Side-chain swaps in a minibinder against a Thermoplasmatales aspartate kinase

The binder covered a mostly helical surface on aspartate kinase from Thermoplasmatales, made up of a helix near the start of the target chain, the loop after it, and neighboring helices from later in the sequence. Leucines and tyrosines lay there among serines and a few charged residues.

Target sequence: MTKISDAVKVIVENNLVYSLSISSGMCNYTKLAQAIKSKVETMTGKDVKVNTIVKVLAGMKENAKSYDQSLDIFKKSSMTIEYKYNKVYCNNIREIPENSILVMKESNYYTCIANVNDEKSDFALIKILLPKESAFTPGLTLLITDYLMTYDIKFTNIYRLDTEIWIMIDNTNAGKALYHLSSLFYS

Starting binder, 86 residues: MKLTLLEKMLFVLLKYVVRKKLPKGSEERKKYIKAIDDPLFQKIFLKELGKKFQKSEFYVSEEEDEKKLMKLIREVYKEYKRQGGN

Predicted starting complex, target first:
């Protein structure tokens, strides 16, 4: 069940123009609310009044530190990269690699992320270790995703654990990702 | 001039939009890429972008926002040159 406020936040945080509009203090909330109303209704399954969306958008301005809060969290975070990972698909529990670090039960199979001894691994795993107080802070993975997309850096998967973010990325993109992500930690 | 993270991301996006909309190697593409890195251009762009937000010119659709960004780049470039931009 998706709350109206959560739907609005997701829409705004996934659109750099909308985010900039709100953060600048120059947003026409009524017009933005009209523009996103249909998408909010699709995401929530509810009829939603424009004024309800306006109130949520105005509240986001009062919480104007969402990106600043994320920056503060990343400044307190550490980042490492580990190579030699693959994604493995298994049909039953017995097939799950012993060295798996993440196992997800899907509808008809298991998806596993495993450290492999095979030297022909194509993937690396970037691990961001967050401060404990950030365990339930929303929006951190969206910020990472938006940042990487802005630099045209593709990744395979991003996983949010309580105090960790794991980015599974092709070896060929890993260096670029580390280079650009590092600015979140040092400025 | 201090840029917020969102503003830094904006100017990276503007270069992406320019590269997407203009032919590789063209003089027009080169001049805009150079200007987008100039603090004077950035100051003018942020001011004019704020005016567009107030007039709601960017809340039509995600597809149209890129076209409007390119149009705004062209408009800001003219003012940038008038103010002595290099």
């Amino acid at each position: 069940m998706t709350k109206i406020s959560d739907a609005v936040k997701v829409i705004v945080e996934n659109n750099l123009v909308y985010s900039l509009s709100i953060s600048s203090g120059m947003c026409n909330y009524t017009k933005l609310a009209q523009a996103i109303k249909s998408k909010v209704e699709t995401m929530t399954g509810k009829d939603v009044k424009v004024n309800t969306i306006v109130k949520v958008l105005a509240g986001m301005k009062e919480n104007a530190k969402s990106y600043d809060q994320s920056l503060d969290i990343f400044k307190k975070s550490s980042m490492t990269i580990e190579y030699k990972y693959n994604k493995v698909y298994c049909n039953n529990i017995r097939e799950i690699p012993e060295n798996s670090i993440l196992v997800m039960k899907e509808s008809n199979y298991y998806t596993c992320i495993a450290n492999v001894n095979d030297e022909k691994s194509d993937f690396a795993l970037i691990k961001i270790l967050l401060p404990k107080e950030s365990a339930f802070t929303p929006g951190l993975t969206l910020l990472i995703t938006d940042y990487l997309m802005t630099y045209d850096i593709k990744f395979t998967n991003i996983y949010r654990l309580d105090t960790e973010i794991w980015i599974m990325i092709d070896n060929t993109n890993a260096g670029k990702a580390l280079y650009h992500l590092s600015s979140l930690f040092y400025s | 001039m201090k840029l917020t993270l969102l503003e830094k991301m904006l100017f990276v996006l503007l270069k992406y939009v320019v590269r997407k909309k203009l032919p590789k190697g063209s003089e027009e593409r080169k001049k805009y890429i150079k200007a987008i890195d100039d603090p004077l251009f950035q100051k003018i762009f942020l001011k004019e972008l704020g005016k567009k937000f107030q007039k709601s010119e960017f809340y039509v659709s995600e597809e149209e926002d890129e076209k409007k960004l390119m149009k705004l780049i062209r408009e800001v470039y003219k003012e940038y040159k008038r103010q002595g931009g290099n």

In the starting model, the binder's first helix lay against target L16, L20, Y67 and the region around D146. Binder F53, in helix 3, and Y59, in the following loop, covered the stretch from target V17 to L32. All structures and outcomes here came from computational prediction, with nothing measured in an experiment. Each step was made on the best design up to that point, the current lead, and compared with it.

Step 1 combined F58→M, in the loop after helix 3, with D65→Q, in helix 4, and predicted affinity increased. Methionine rested on target V17 just as phenylalanine had. The aspartate had only grazed target V17 and Y18, whereas glutamine settled against V17 and hydrogen-bonded to N15, perhaps thanks to its longer reach. New hydrogen bonds also joined binder Y59 to the target N28 backbone, and the binder V60 backbone to target Y18. Neither swap could be credited alone, and both were carried forward.

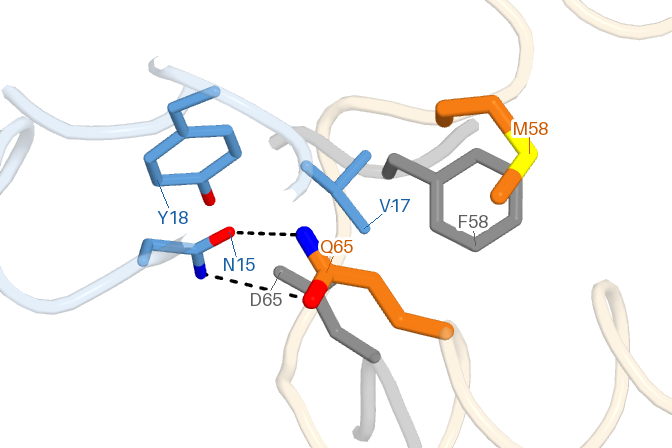
D65→Q and F58→M near target N15, V17 and Y18, with old side chains gray, new ones orange and target residues blue. Throughout, dashed lines are the polar contacts of just the one model drawn; the text goes by what most predictions agree on, which may be fewer bonds.

Step 2 paired L13→A in helix 1 with Q65→W, and computed binding went down. Alanine hardly reached target L16, which the leucine had leaned on. Tryptophan stayed against target V17 but gave up the hydrogen bond to N15. Either loss could have been responsible, and the pair was dropped.

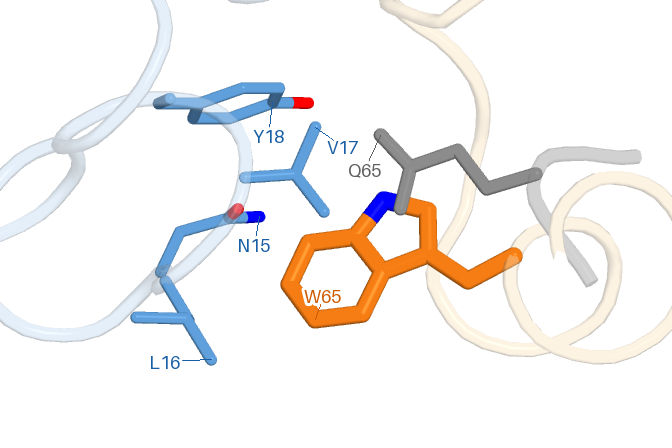
Q65→W beside target N15, L16, V17 and Y18.

Step 3, L13→Y, left predicted affinity about the same. Tyrosine met target L16 as leucine had, so the ring seemed to fit without finding a new partner. The current lead kept its leucine.

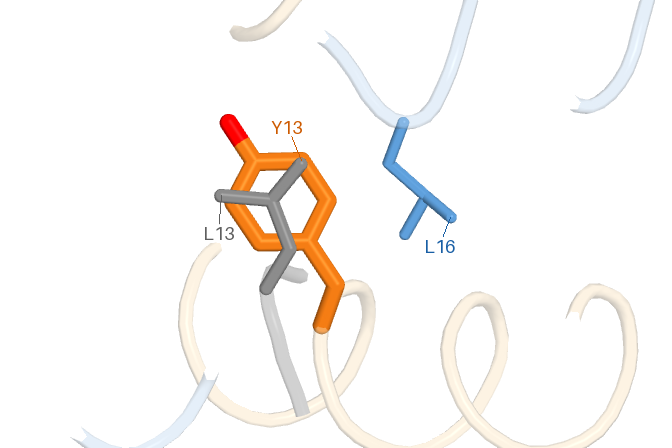
L13→Y next to target L16.

Step 4, S56→G in the loop after helix 3, was predicted to strengthen binding greatly. Serine had rested against target K31, while glycine only skimmed N28 and K31. The gains appeared nearby: the backbone of binder Q54 formed hydrogen bonds to the target M26 backbone and to N28, and binder Y59 closed against N28. Glycine allows backbone angles that other residues resist, which may have let the binder fit more closely along the target's loop. This variant became the current lead.

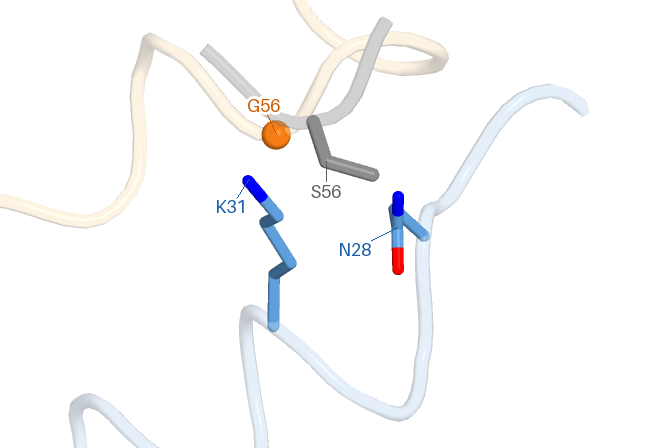
S56→G with target N28 and K31.

In step 5, M9→A in helix 1 made little difference to computed binding. Methionine had touched target L16, D146 and Y147, and alanine retained only L16. The lost contacts apparently contributed little, a reminder that a side chain can sit in an interface without carrying it. The swap was not kept.

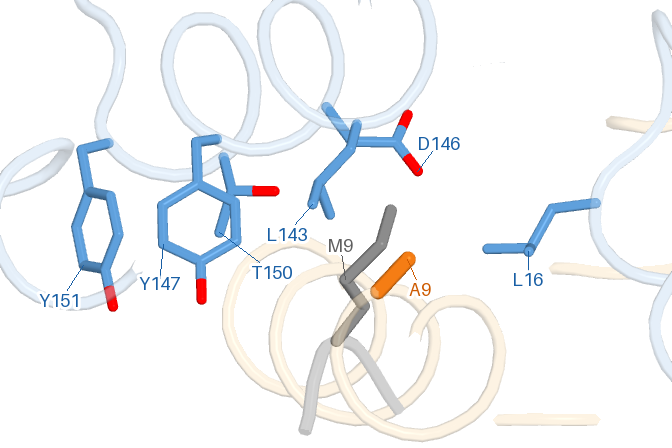
M9→A among target L16, D146, Y147 and their neighbors.

Step 6 brought K8→H in helix 1 together with F53→S, and the calculation strongly disfavored the pair. Binder position 8 was at the fringe of the interface with either residue. F53, however, had spread across target V17, L20, S21, S24 and M26, and the small, polar serine made only glancing contacts. Losing the ring's cover over this partly hydrophobic patch was the likelier cause, although the step did not separate the swaps.

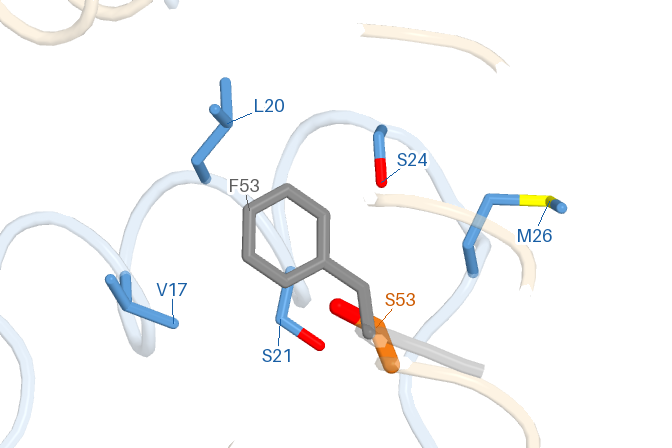
F53→S facing target V17, L20, S21, S24 and M26.

Step 7 combined K2→Y, near the binder's N-terminus, with F53→E, and predicted affinity decreased sharply. The variant could not be placed reliably on the target, so its contacts were unknown. K2 had lacked any stable partner, which pointed suspicion at position 53, where a carboxylate would plausibly be costly to bury against target V17, L20 and M26.

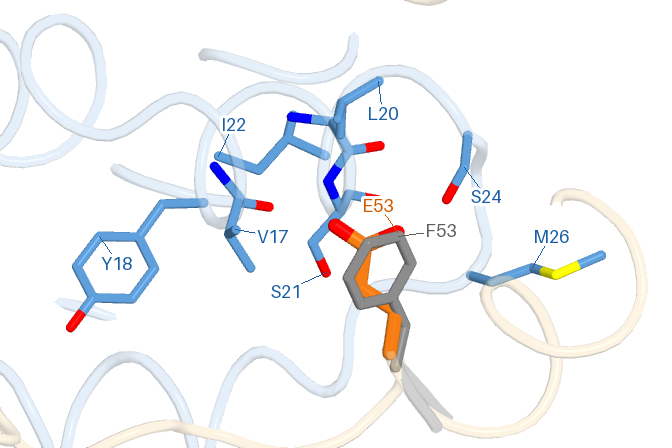
F53→E, with the variant laid onto the earlier design's pose, near target V17, L20, S21 and M26.

With V12→W in helix 1, step 8 left computed binding essentially level. Valine had contacted target Y151, and tryptophan lay against Y147 and T150 instead. The extra bulk seemed only to trade one contact surface for another, and valine stayed.

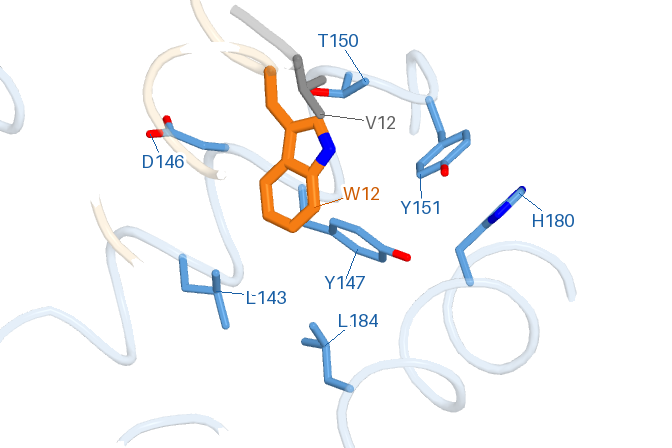
V12→W near target Y147, T150 and Y151.

Step 9, V12→R plus Y59→V, was predicted to weaken binding. Arginine left target Y151 and formed a salt bridge with D146. The tyrosine had nestled among target Y18, S21, N28, K31 and L32, hydrogen-bonding to S21 and the N28 backbone, and valine kept only the L32 contact. That loss probably outweighed anything the salt bridge offered.

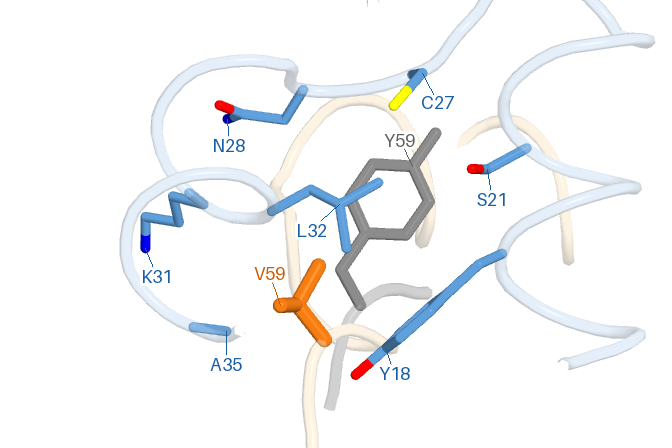
Y59→V with target Y18, S21, N28, K31 and L32.

Step 10 made Y59→T alone, and computed binding went down steeply. Threonine touched target K31 and L32 but lost Y18 and the hydrogen bonds to S21 and N28. It also has a hydroxyl, but presumably on too short a side chain to reach where tyrosine's did. The current lead was unchanged.

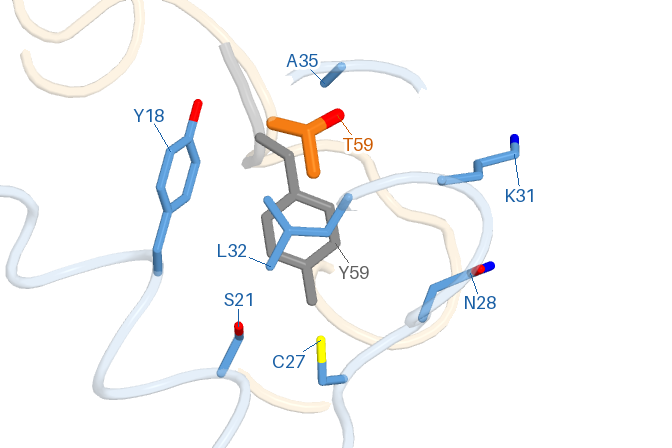
Y59→T amid target Y18, S21, N28, K31 and L32.

Step 11 introduced L6→D and L10→I in helix 1 and was disfavored by the calculation. Binder L6 had lain against target S19, L20 and Y67, whereas aspartate met S23 and S24, hydrogen-bonding to S23. Isoleucine preserved position 10's contact with target L20. The likelier explanation was that a new hydrogen bond did not repay the lost hydrophobic contact at position 6, though isoleucine may have contributed.

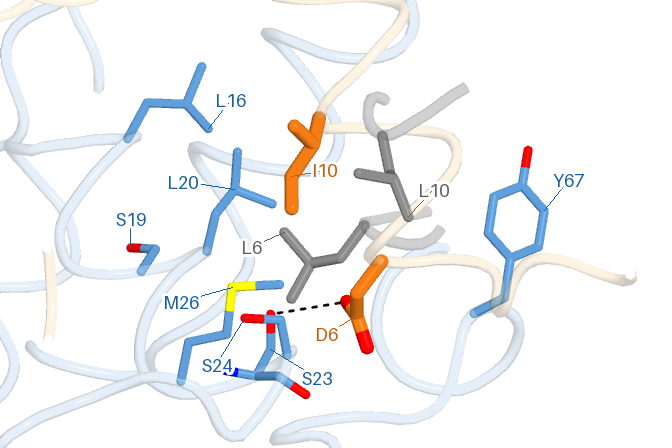
L6→D and L10→I near target S19, L20, S23, S24 and Y67.

Predicted affinity held steady in step 12, L5→M in helix 1. Leucine had contacted target L143 and L184, while methionine reached Y67, L71 and L143. This greasy patch appeared to accept either nonpolar side chain, and leucine was retained.

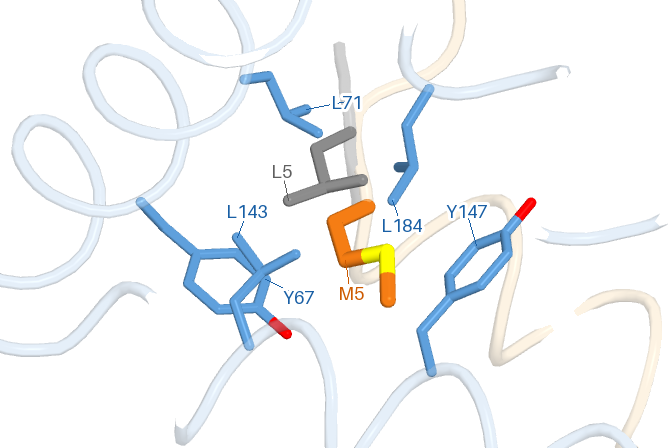
L5→M among target Y67, L71, L143 and L184.

In step 13, Y59→I decreased predicted affinity. Isoleucine maintained contact with target Y18, K31 and L32, but could not make the tyrosine's hydrogen bonds. Its greater nonpolar surface may explain why it cost less than threonine, yet it was still no substitute for the ring and hydroxyl.

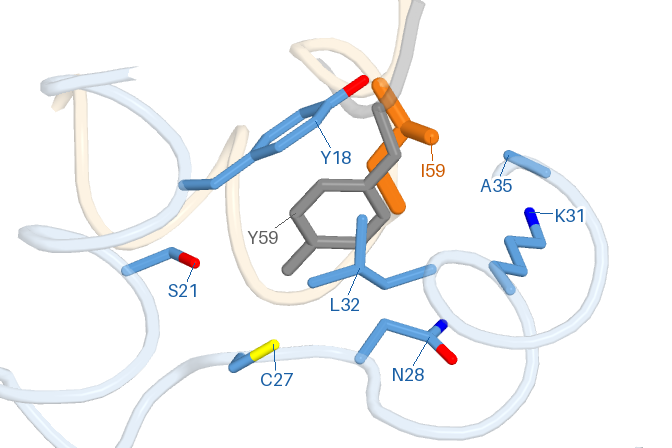
Y59→I beside target Y18, S21, N28, K31 and L32.

Step 14, F53→I, was predicted to weaken binding greatly. Isoleucine held on to target S21 and M26 but lost V17, L20 and S24. The backbone hydrogen bonds from binder Q54 to target M26 and N28 disappeared as well. This single swap suggested that hydrophobicity was not enough here, and that the broad, flat ring also helped position the neighboring backbone.

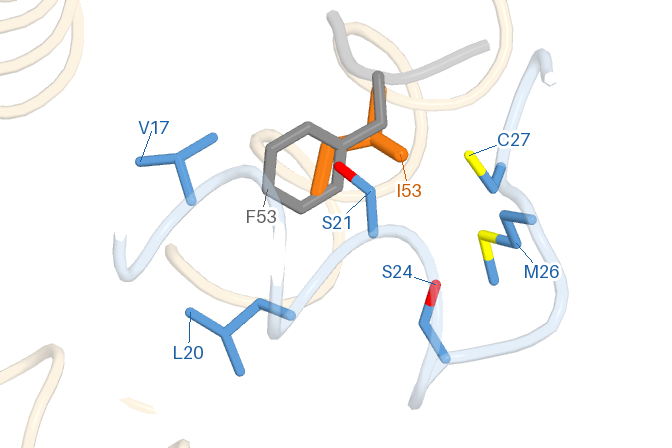
F53→I with target V17, L20, S21, S24 and M26.

Step 15, K21→M in helix 1, had no appreciable effect on computed binding. Neither side chain made lasting contact with the target, so there was probably little to gain or lose. Lysine remained.

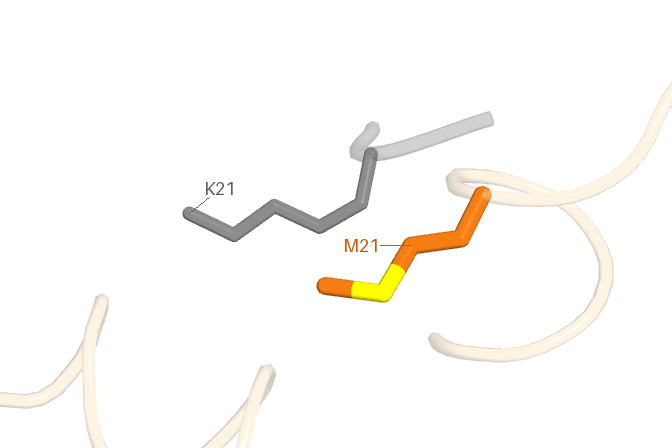
K21→M, with no target residue close enough to be drawn.

Step 16 made L10→R, and computed binding went up. Leucine had touched only target L20. Arginine kept that contact, extended along L16 and S19, hydrogen-bonded to S19 and formed a salt bridge with D146. Its long aliphatic stem seemed to do the leucine's job while its charged tip reached polar partners. Nearby contacts shifted too: binder L6 moved from target S19 and L20 to S23, and the binder L5 backbone gained a hydrogen bond to target D68. The swap joined the current lead.

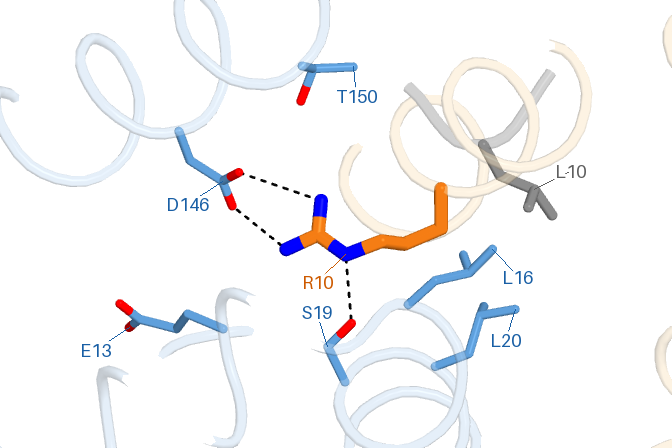
L10→R near target L16, S19, L20 and D146.

The calculation disfavored step 17, R10→F. Phenylalanine contacted only target L20, giving up L16, the hydrogen bond to S19 and the salt bridge to D146. This supported the idea that arginine's reach and polar tip mattered more than bulk, and arginine stayed.

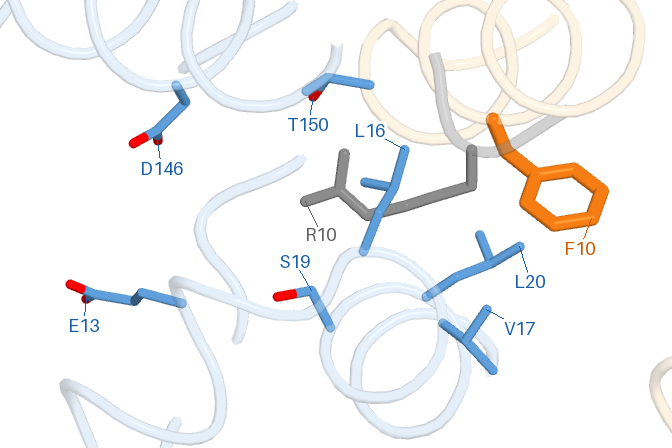
R10→F beside target L16, S19, L20 and D146.

Step 18 combined F53→L with M58→F, and predicted affinity decreased. In the current lead, F53 had covered target V17, Y18, S21, M26 and C27, of which leucine kept only S21. Position 58, back to its starting residue, still met target V17. The smaller footprint at position 53 was the more apparent cause, but the swaps were not separated, and neither was kept.

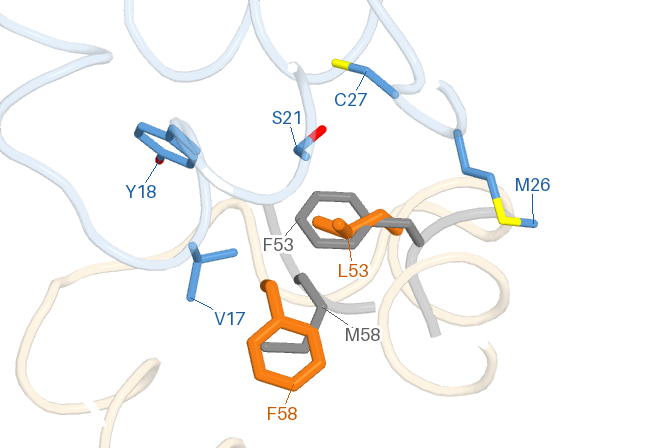
F53→L and M58→F with target V17, Y18, S21, M26 and C27.

The best design overall was the one from step 16, carrying L10→R, S56→G, F58→M and D65→Q. The calculation favored it strongly over the start, and its interface was modelled with confidence.

Final binder: MKLTLLEKMRFVLLKYVVRKKLPKGSEERKKYIKAIDDPLFQKIFLKELGKKFQKGEMYVSEEEQEKKLMKLIREVYKEYKRQGGN

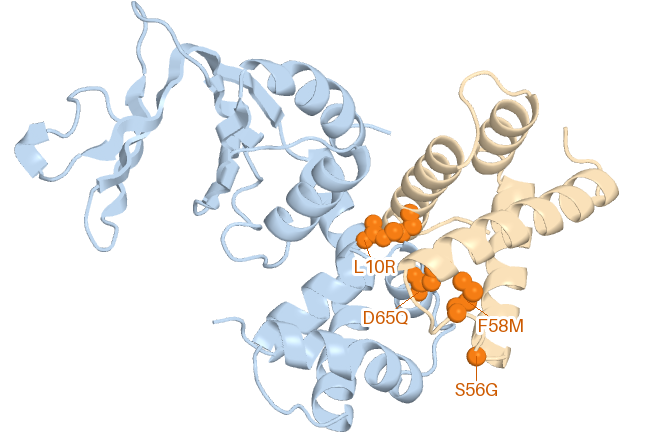
The whole final complex, with the target pale blue, the binder pale orange and side chains that differ from the start as orange spheres.

Against this target, the predictions favored aromatic anchors at binder positions 53 and 59: phenylalanine spread over target V17, S21 and M26, and tyrosine against target K31 and L32 with a hydrogen bond to the N28 backbone. They favored glycine at position 56 in the loop between those anchors, and arginine at position 10 to span target L20, S19 and D146. Methionine at 58 and glutamine at 65 were favored as a pair, beside target V17 and N15, and leucine looked worth keeping at position 6. Binder positions 5, 9, 12, 13 and 21 each tolerated the single swap tried there, without benefit. What the predictions argued against most was replacing either anchor with a smaller side chain, even a hydrophobic one. They also disfavored trading the arginine for a nonpolar ring and, less certainly, putting an acid at position 6.